The target is a protein-tyrosine-phosphatase from Otomorpha, possibly a single domain of it: MQVQMAVSQITPTLYLSGIDAALNRAAITSRHITLIVNATVEHISPDYTGVECIRVPVLDQPHASLSEHFDPVAERIHDNKTGNTLVHCTAGRSRSASLVMAYLMKFKGATLLQAHHWVLEARPFIRPNAGFWRQLLEYERRLHGKNSVRMVATSLGVLPEAIDVNKGSEYCLNV

The starting binder is a nanobody: EVQLVESGGGLVQAGGSLRLSCVASGITSGINLAAWYRQPPGNERDWVATISRLFITYADSVKGRFTVSRDNAKNTLYLQMNSLEPEDTATYYCWDMGRDIWGQGTLVTVSS

Predicted complex (target, then binder):
Amino acid sequence: MQVQMAVSQITPTLYLSGIDAALNRAAITSRHITLIVNATVEHISPDYTGVECIRVPVLDQPHASLSEHFDPVAERIHDNKTGNTLVHCTAGRSRSASLVMAYLMKFKGATLLQAHHWVLEARPFIRPNAGFWRQLLEYERRLHGKNSVRMVATSLGVLPEAIDVNKGSEYCLNV
Amino acid sequence: EVQLVESGGGLVQAGGSLRLSCVASGITSGINLAAWYRQPPGNERDWVATISRLFITYADSVKGRFTVSRDNAKNTLYLQMNSLEPEDTATYYCWDMGRDIWGQGTLVTVSS
């Protein structure tokens, strides 16, 4: 998809993408990236001068444990004062989006619903898998003591639903 | 330097209406992702509504009565509050989420 090649700016210092942008030296240099978070098993990051790469080797599968990386990745994003940060996976839709949402909850104080809308505003086609939604939901409860999203069993599977939405009809967040 | 200032609060009788404003200064690209929160006396801040370019969402307690909107030519967010109830009494805050900036708040008091 054409939008999978795009680099999405989430905050003034934080970008989200798929693999194509991470392999594009001009995209890295023009955005003053000094930290790359590579959230894949399947790709090796290029060695860019002045750029540190950390690897989060997690498959995009509901049973894969992404949540053990939420705190350390969020802390590295927060602590990068030398330049900007790129968080990527293969498509920039699930693993990397989930890590960015965790960062927004931890360091910007966003609810999970707000973090989801935050990333959607910049990158409308993100789609964390259902297992990562459950891990994010547990993370929100640990950080904030309550949840803004719940998982709902449907004929299409288990999907996220905003908790505070007025019930004229049942809605699921886009996945 | 970017600042948010809320206004429009005051005393109103139950059933009445108020329109709150949140004016951003020092910006050039508008307010694209923002939220309204409220803090009832002696309580924690509660979410009221979120507005983005793609979505508007409301807390169940205000849906159908409150409407959030924006005018990016004026760098202003609005909260139109209708059918006000005493439990709507709170200090109302706006949050520019993308810039992580909060306003100072405006007090709304709804009398019975």

The site centres on a target helix bearing Gln114, His117, Trp118, Leu120 and Glu121. The binder's Ser52 and Arg53 engage the glutamate, Tyr37 hydrogen-bonds to the glutamine, and Leu33, Phe55 and Met97 cover the neighbouring side chains. On the flanks, binder Asp60 meets target Asp164 and binder Asp100 meets target Lys108. Numbering runs sequentially along each chain, without an antibody scheme. All structures and binding outcomes here are computational predictions, not measurements.

The first trial is L54R in CDR2, where the leucine only grazes the target's Glu121. The substitution is predicted to strengthen binding, and this design becomes the parent. The nanobody shifts, leaving Arg54 in light contact with target His117 and Val175 and bringing binder Phe55 against target Leu113. The gain may owe more to this repositioning than to the arginine's own contacts.

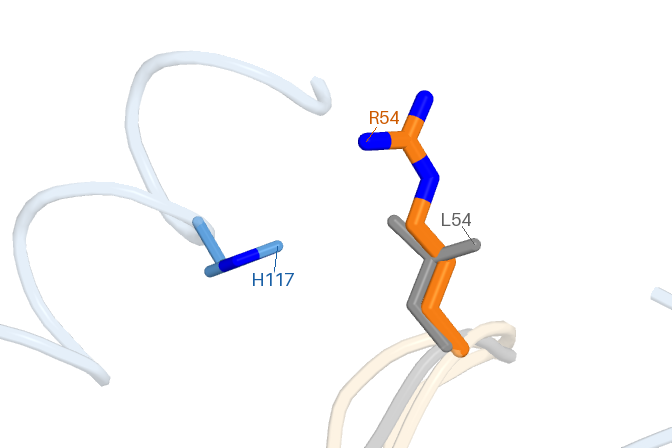
L54R near target His117, with the old binder overlaid on the new pose, the old side chain gray, the new one orange and the target blue. Each close-up shows one of several predicted models, with close polar atoms joined by dashes; the text follows the consensus of the predictions, so the two can differ.

W95Q replaces a CDR3 tryptophan that lies against the target's Lys108 and Trp118. The variant ranks far worse, and the model cannot place it reliably. Glutamine probably lacks the broad surface needed to cover a lysine chain and an indole together.

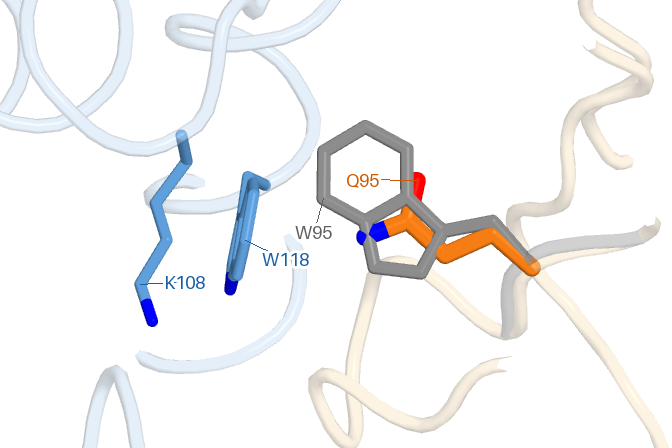
W95Q overlaid on the parent's pose, with target Lys108 and Trp118.

Next, I51T alters a CDR2 residue that has no lasting contact with the target. It is predicted to be tolerated, ranking about level with the parent, which is retained. Threonine makes no steady contact either, so the interface presumably feels little difference.

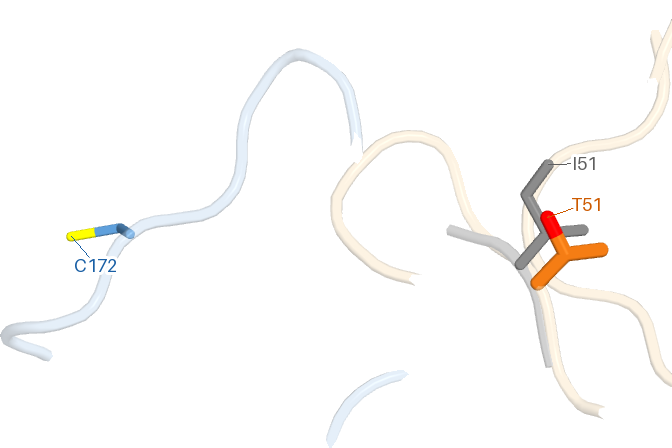
I51T, shown with target Cys172.

W95I puts a branched aliphatic side chain where the binder's indole meets target Lys108 and Trp118. By the model, this design is much less likely to bind, and no convincing complex emerges. Taken with the glutamine result, this suggests that the position needs the ring's size and flatness, beyond simple hydrophobicity.

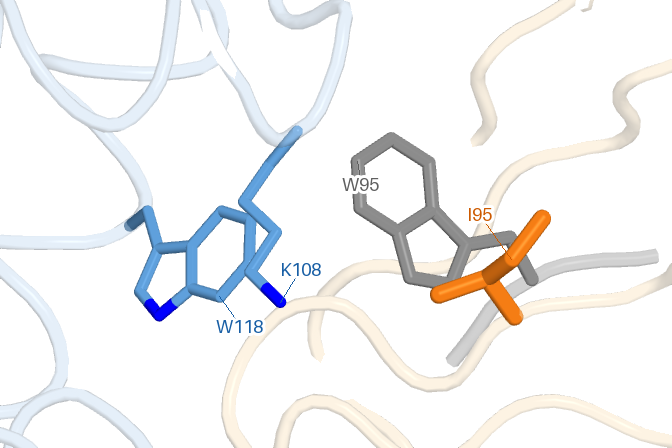
W95I beside target Lys108 and Trp118.

A35L, Y58L and G98P arrive together. In the parent, Ala35 brushes target Gln114, Tyr58 rests on target Asn166, and Gly98 skims target Ile10 and Trp118. The combination is predicted to be very damaging and leaves the pose uncertain. Crowding, a lost ring or a constrained CDR3 backbone could each be responsible.

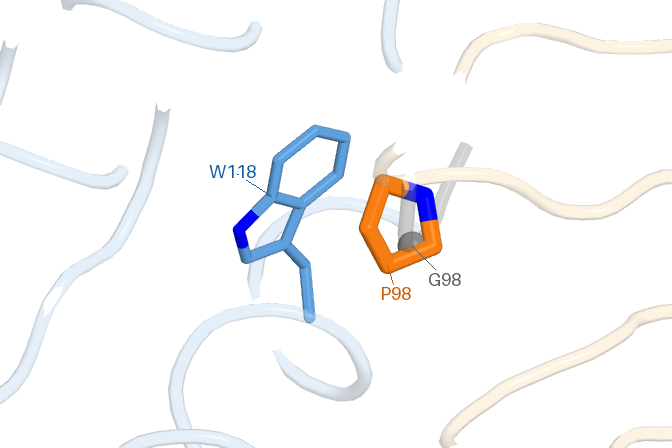
G98P beside target Trp118.

A35Q changes only the CDR1 alanine that brushes the target's Gln114. It underperforms badly in silico, with no dependable pose. Glutamine and the earlier leucine differ in polarity but are both larger than alanine, so space may be tight here.

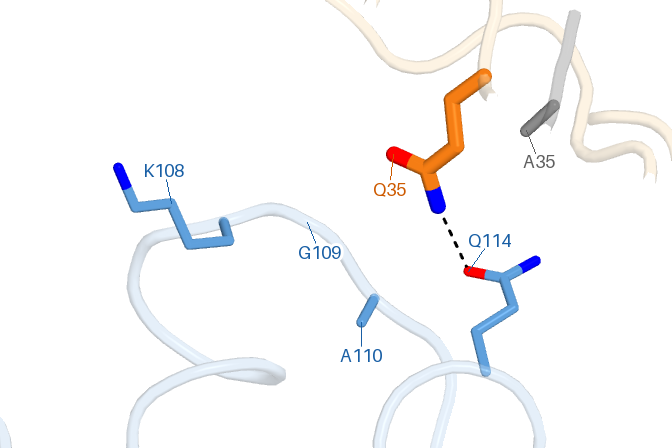
A35Q with target Lys108, Gly109, Ala110 and Gln114.

The next trial combines F55L, G98A and D100P. Phe55 sits against target Leu113, His117 and Val165, Gly98 skims target Ile10 and Trp118, and Asp100 touches that tryptophan while forming a salt bridge with target Lys108. Binding is predicted to weaken sharply, and the model finds no clear arrangement. Losing the ring or the charge is a plausible cause, but the effects cannot be separated.

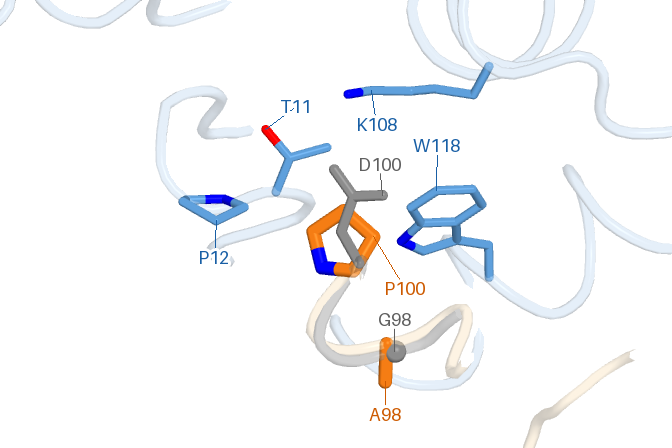
D100P and G98A overlaid on the parent's pose, with target Thr11, Pro12, Lys108 and Trp118.

F55Y adds a hydroxyl to the CDR2 ring that contacts the target's Leu113, His117 and Val165. It ranks worse than the parent. Tyr55 keeps target Leu113 and His117 but trades Val165 for Tyr171, while binder Leu33 picks up target Glu121. The hydroxyl may suit this largely nonpolar spot poorly.

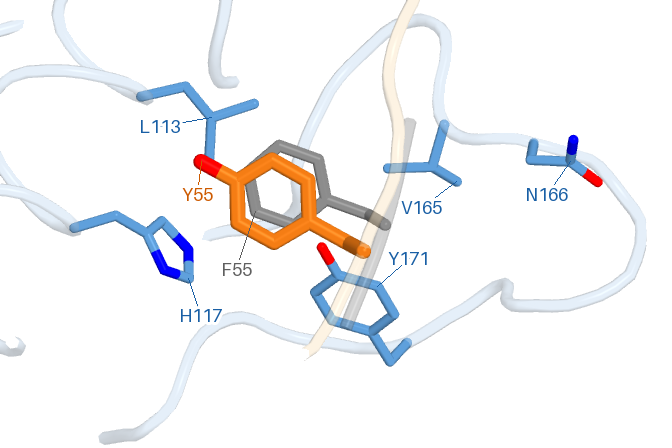
F55Y among target Leu113, His117, Val165, Asn166 and Tyr171.

L33M, T57D and G98F change one residue in each CDR. Beforehand, Leu33 lies on target His117 and Trp118, Thr57 on target Val165, and Gly98 just reaches target Ile10 and Trp118. This design greatly outperforms the parent in silico, and all three substitutions carry forward. Met33 keeps the leucine's partners, Asp57 hydrogen-bonds to target His117, and Phe98 spreads across target Gln9, Ile10, Thr11 and Pro12.

The pose also shifts. Binder Trp47 gains packing with target Val165 and a backbone hydrogen bond to Asn166, and binder Ser52 hydrogen-bonds to target Glu121. In exchange, the binder loses Phe55's contact with target Leu113, Lys63's salt bridge to target Asp164 and Met97's backbone bond to target Trp118. The surface newly covered by Phe98 is an attractive explanation, though this trial alone cannot assign the credit.

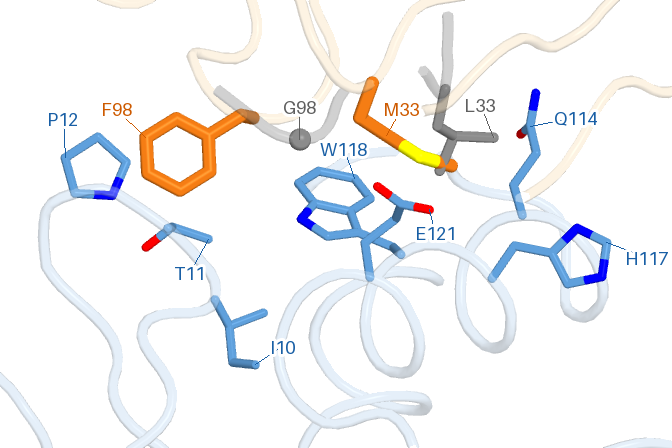
L33M and G98F with target Ile10, Thr11, Pro12, Gln114, His117, Trp118 and Glu121.

On this parent, F55W enlarges a ring that now rests on the target's His117 and Leu120. The model rates it less likely to bind. Tryptophan touches the same residues, so the contacts do not explain the decline.

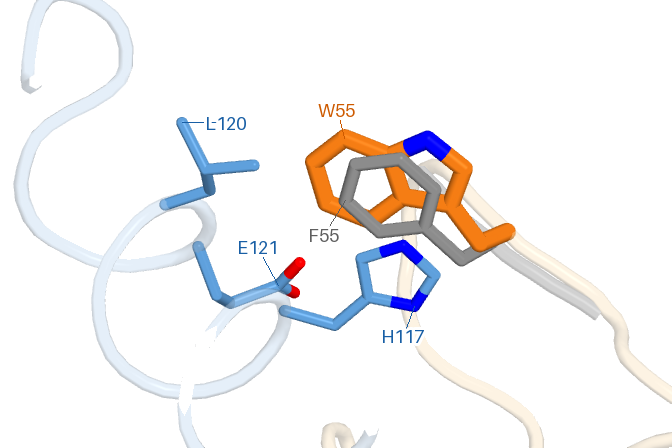
F55W beside target His117, Leu120 and Glu121.

R54Y replaces an arginine that now lies along target Glu121 and Pro124, with a backbone hydrogen bond to the glutamate. It is predicted to weaken binding greatly. Tyr54 keeps the packing but loses that bond. Although binder Met33 gains contact with target Glu121, Ser52's bond to it disappears, as do Trp47's contact with target Val165 and Asp60's salt bridge to target Lys167. Position 54 seems to influence how the whole nanobody sits.

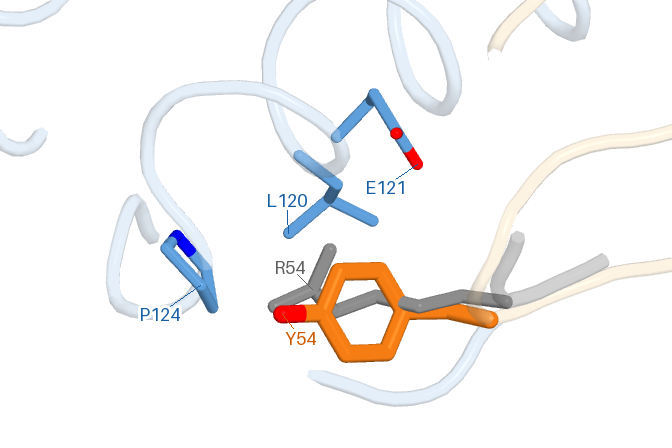
R54Y with target Leu120, Glu121 and Pro124.

F55Y is then made in the current parent, where the phenylalanine covers target His117 and Leu120. Here it ranks far worse. The local partners persist, but binder Asp60 loses its salt bridge to target Lys167 and binder Trp95 leaves target Ala110. Accommodating the hydroxyl may disturb distant parts of the interface.

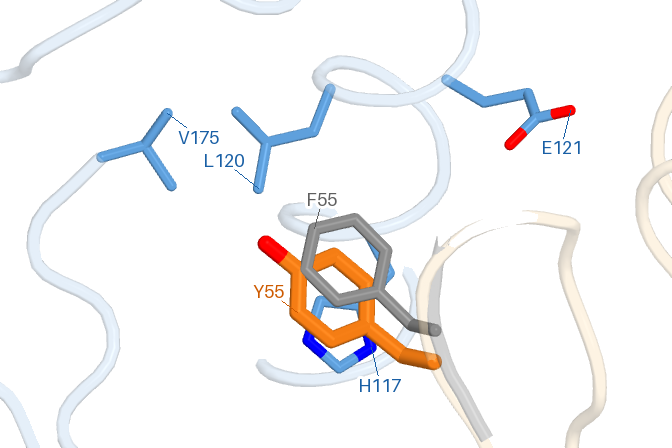
F55Y with target His117, Leu120, Glu121 and Val175.

F98M swaps the CDR3 ring lying across target Gln9 to Pro12 for a flexible chain. The substitution is predicted to be strongly damaging. Met98 leaves that stretch for target Trp118, and binder Asp100 loses its salt bridge to target Lys108. This single change shows that the parent's ranking depends on Phe98, probably because a flat ring covers the patch well.

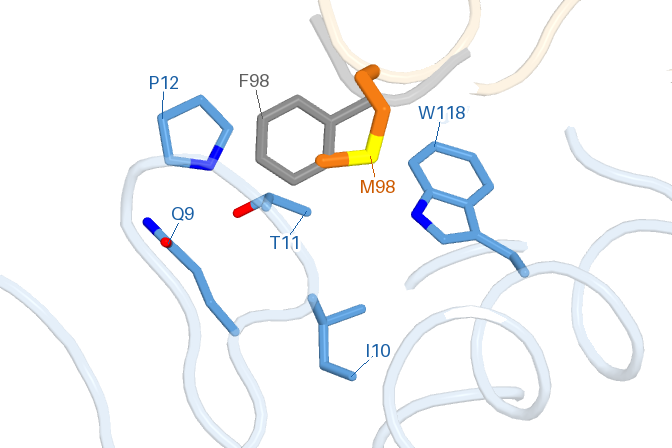
F98M with target Gln9, Ile10, Thr11, Pro12 and Trp118.

M33V, A35L and D57V alter the methionine on target His117 and Trp118, the alanine near target Gln114 and the aspartate bonded to target His117. The variant heavily underperforms in silico and cannot be positioned with confidence. Valine cannot supply the aspartate's side-chain hydrogen bond, and binder position 35 may again be crowded, but neither cause is isolated.

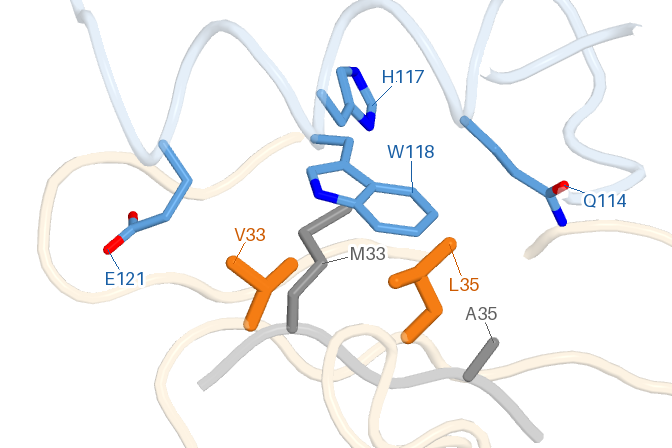
M33V and A35L with target Gln114, His117, Trp118 and Glu121.

Another trial joins R54V, F98Y and D100T. The original residues engage, respectively, the target's Glu121 and Pro124, its Gln9 to Pro12 stretch, and its Lys108. The result is far less likely to bind, by the model. In a shifted pose, Val54 retains only packing with target Glu121, Tyr98 moves to target Trp118 and Glu121, and Thr100 has no stable partner. New contacts, including a salt bridge from binder Glu44 to target Lys146, apparently cannot compensate, especially as binder Trp47 and Thr50 lose their hydrogen bonds.

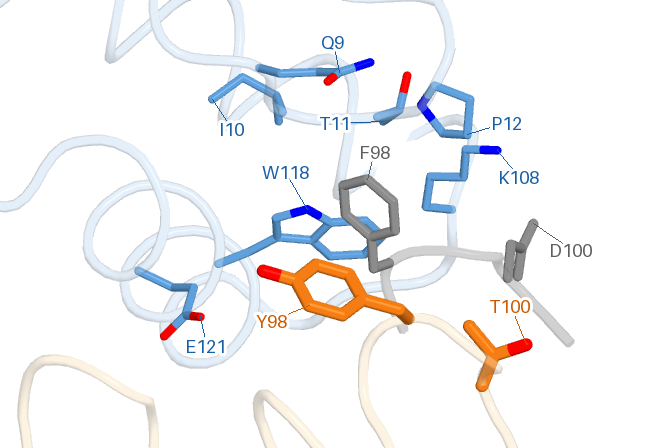
F98Y and D100T with target Gln9 to Pro12, Lys108, Trp118 and Glu121.

S52D, F55G and F98M replace the serine bonded to target Glu121, the ring on target His117 and Leu120, and the ring on target Gln9 to Pro12. Predicted binding falls steeply, with no trustworthy pose. F98M was already costly alone, and placing a carboxylate beside the glutamate while stripping another ring probably adds to the harm.

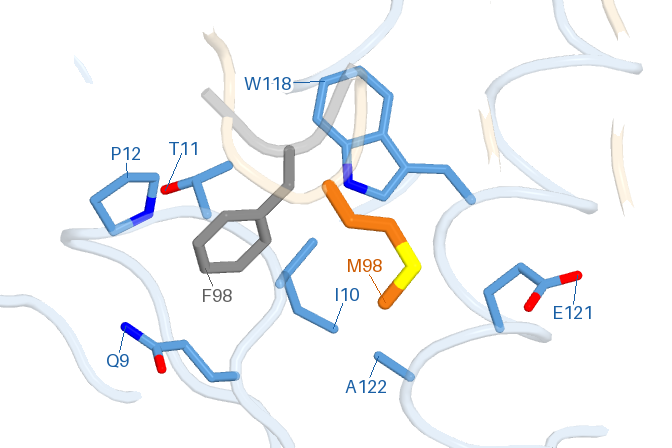
F98M with target Gln9 to Pro12, Trp118, Glu121 and Ala122.

S52F, W95D and F98I change the serine at target Glu121, the tryptophan on target Lys108, Ala110 and Trp118, and the phenylalanine on target Gln9 to Pro12. The design ranks far worse, and its placement is unresolved. That fits the earlier results at binder positions 95 and 98, although the serine's share is unknown.

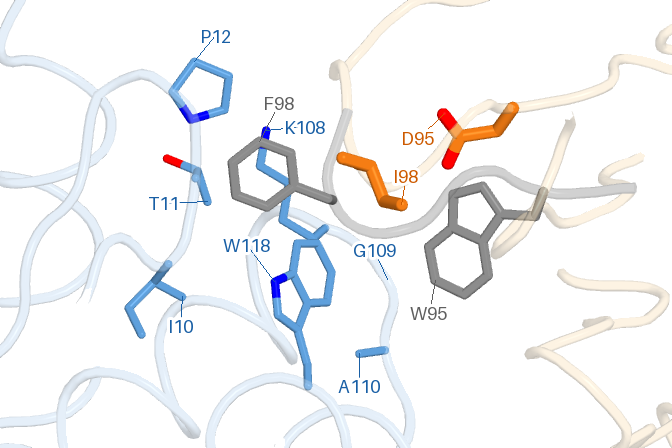
F98I and W95D with target Ile10 to Pro12, Lys108 to Ala110, and Trp118.

A59I enlarges a CDR2 alanine in glancing contact with the target's Asp164 and Asn166. It is predicted to be highly damaging. Ile59 finds no steady partner, binder Trp47 loses its backbone bond to target Asn166, and binder Asp60 loses both its backbone bond to target Asp164 and its salt bridge to Lys167. The added bulk probably holds this target loop away.

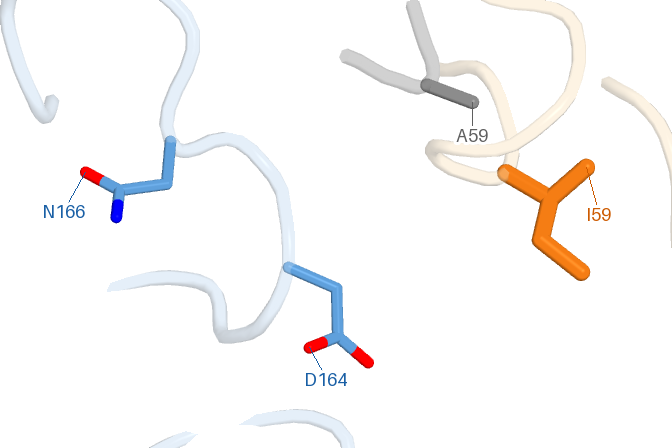
A59I beside target Asp164 and Asn166.

The best design carries L33M, L54R, T57D and G98F, ranks far better than the start, and has a confidently predicted interface: EVQLVESGGGLVQAGGSLRLSCVASGITSGINMAAWYRQPPGNERDWVATISRRFIDYADSVKGRFTVSRDNAKNTLYLQMNSLEPEDTATYYCWDMFRDIWGQGTLVTVSS

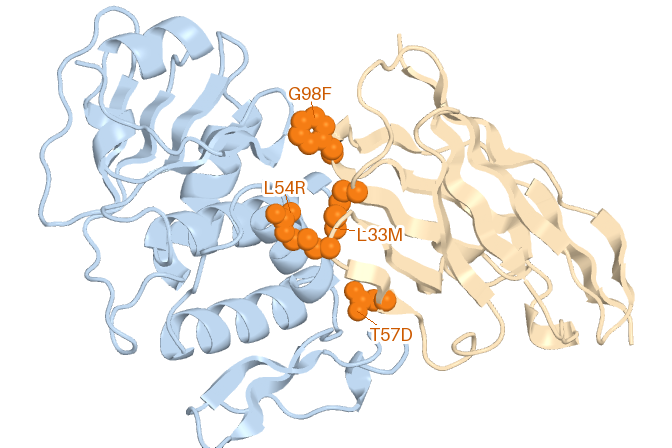
The final complex, with the target pale blue, the binder pale orange and the side chains from L33M, L54R, T57D and G98F as orange spheres.

The predictions favor a binder that surrounds the target helix with well-fitted nonpolar side chains: Trp95 against target Lys108, Ala110 and Trp118, Met33 and Met97 also on Trp118, and Phe55 on target His117 and Leu120. Phe98 extends this footprint across target Gln9 to Pro12.

Polar contacts complete the favored interface, though most were not tested singly. Binder Ser52, Arg53 and Arg54 gather around target Glu121, Tyr37 and Thr50 bond to target Gln114, and Asp57 bonds to target His117. At the edges, binder Asp100 pairs with target Lys108, while Trp47 and Asp60 hold the target loop from Asp164 to Lys167.

The model disfavors nonaromatic replacements at binder positions 95 and 98, tyrosine or tryptophan at 55, and tyrosine at 54. It also prefers that positions 35 and 59 stay small, even though those alanines scarcely reach the target.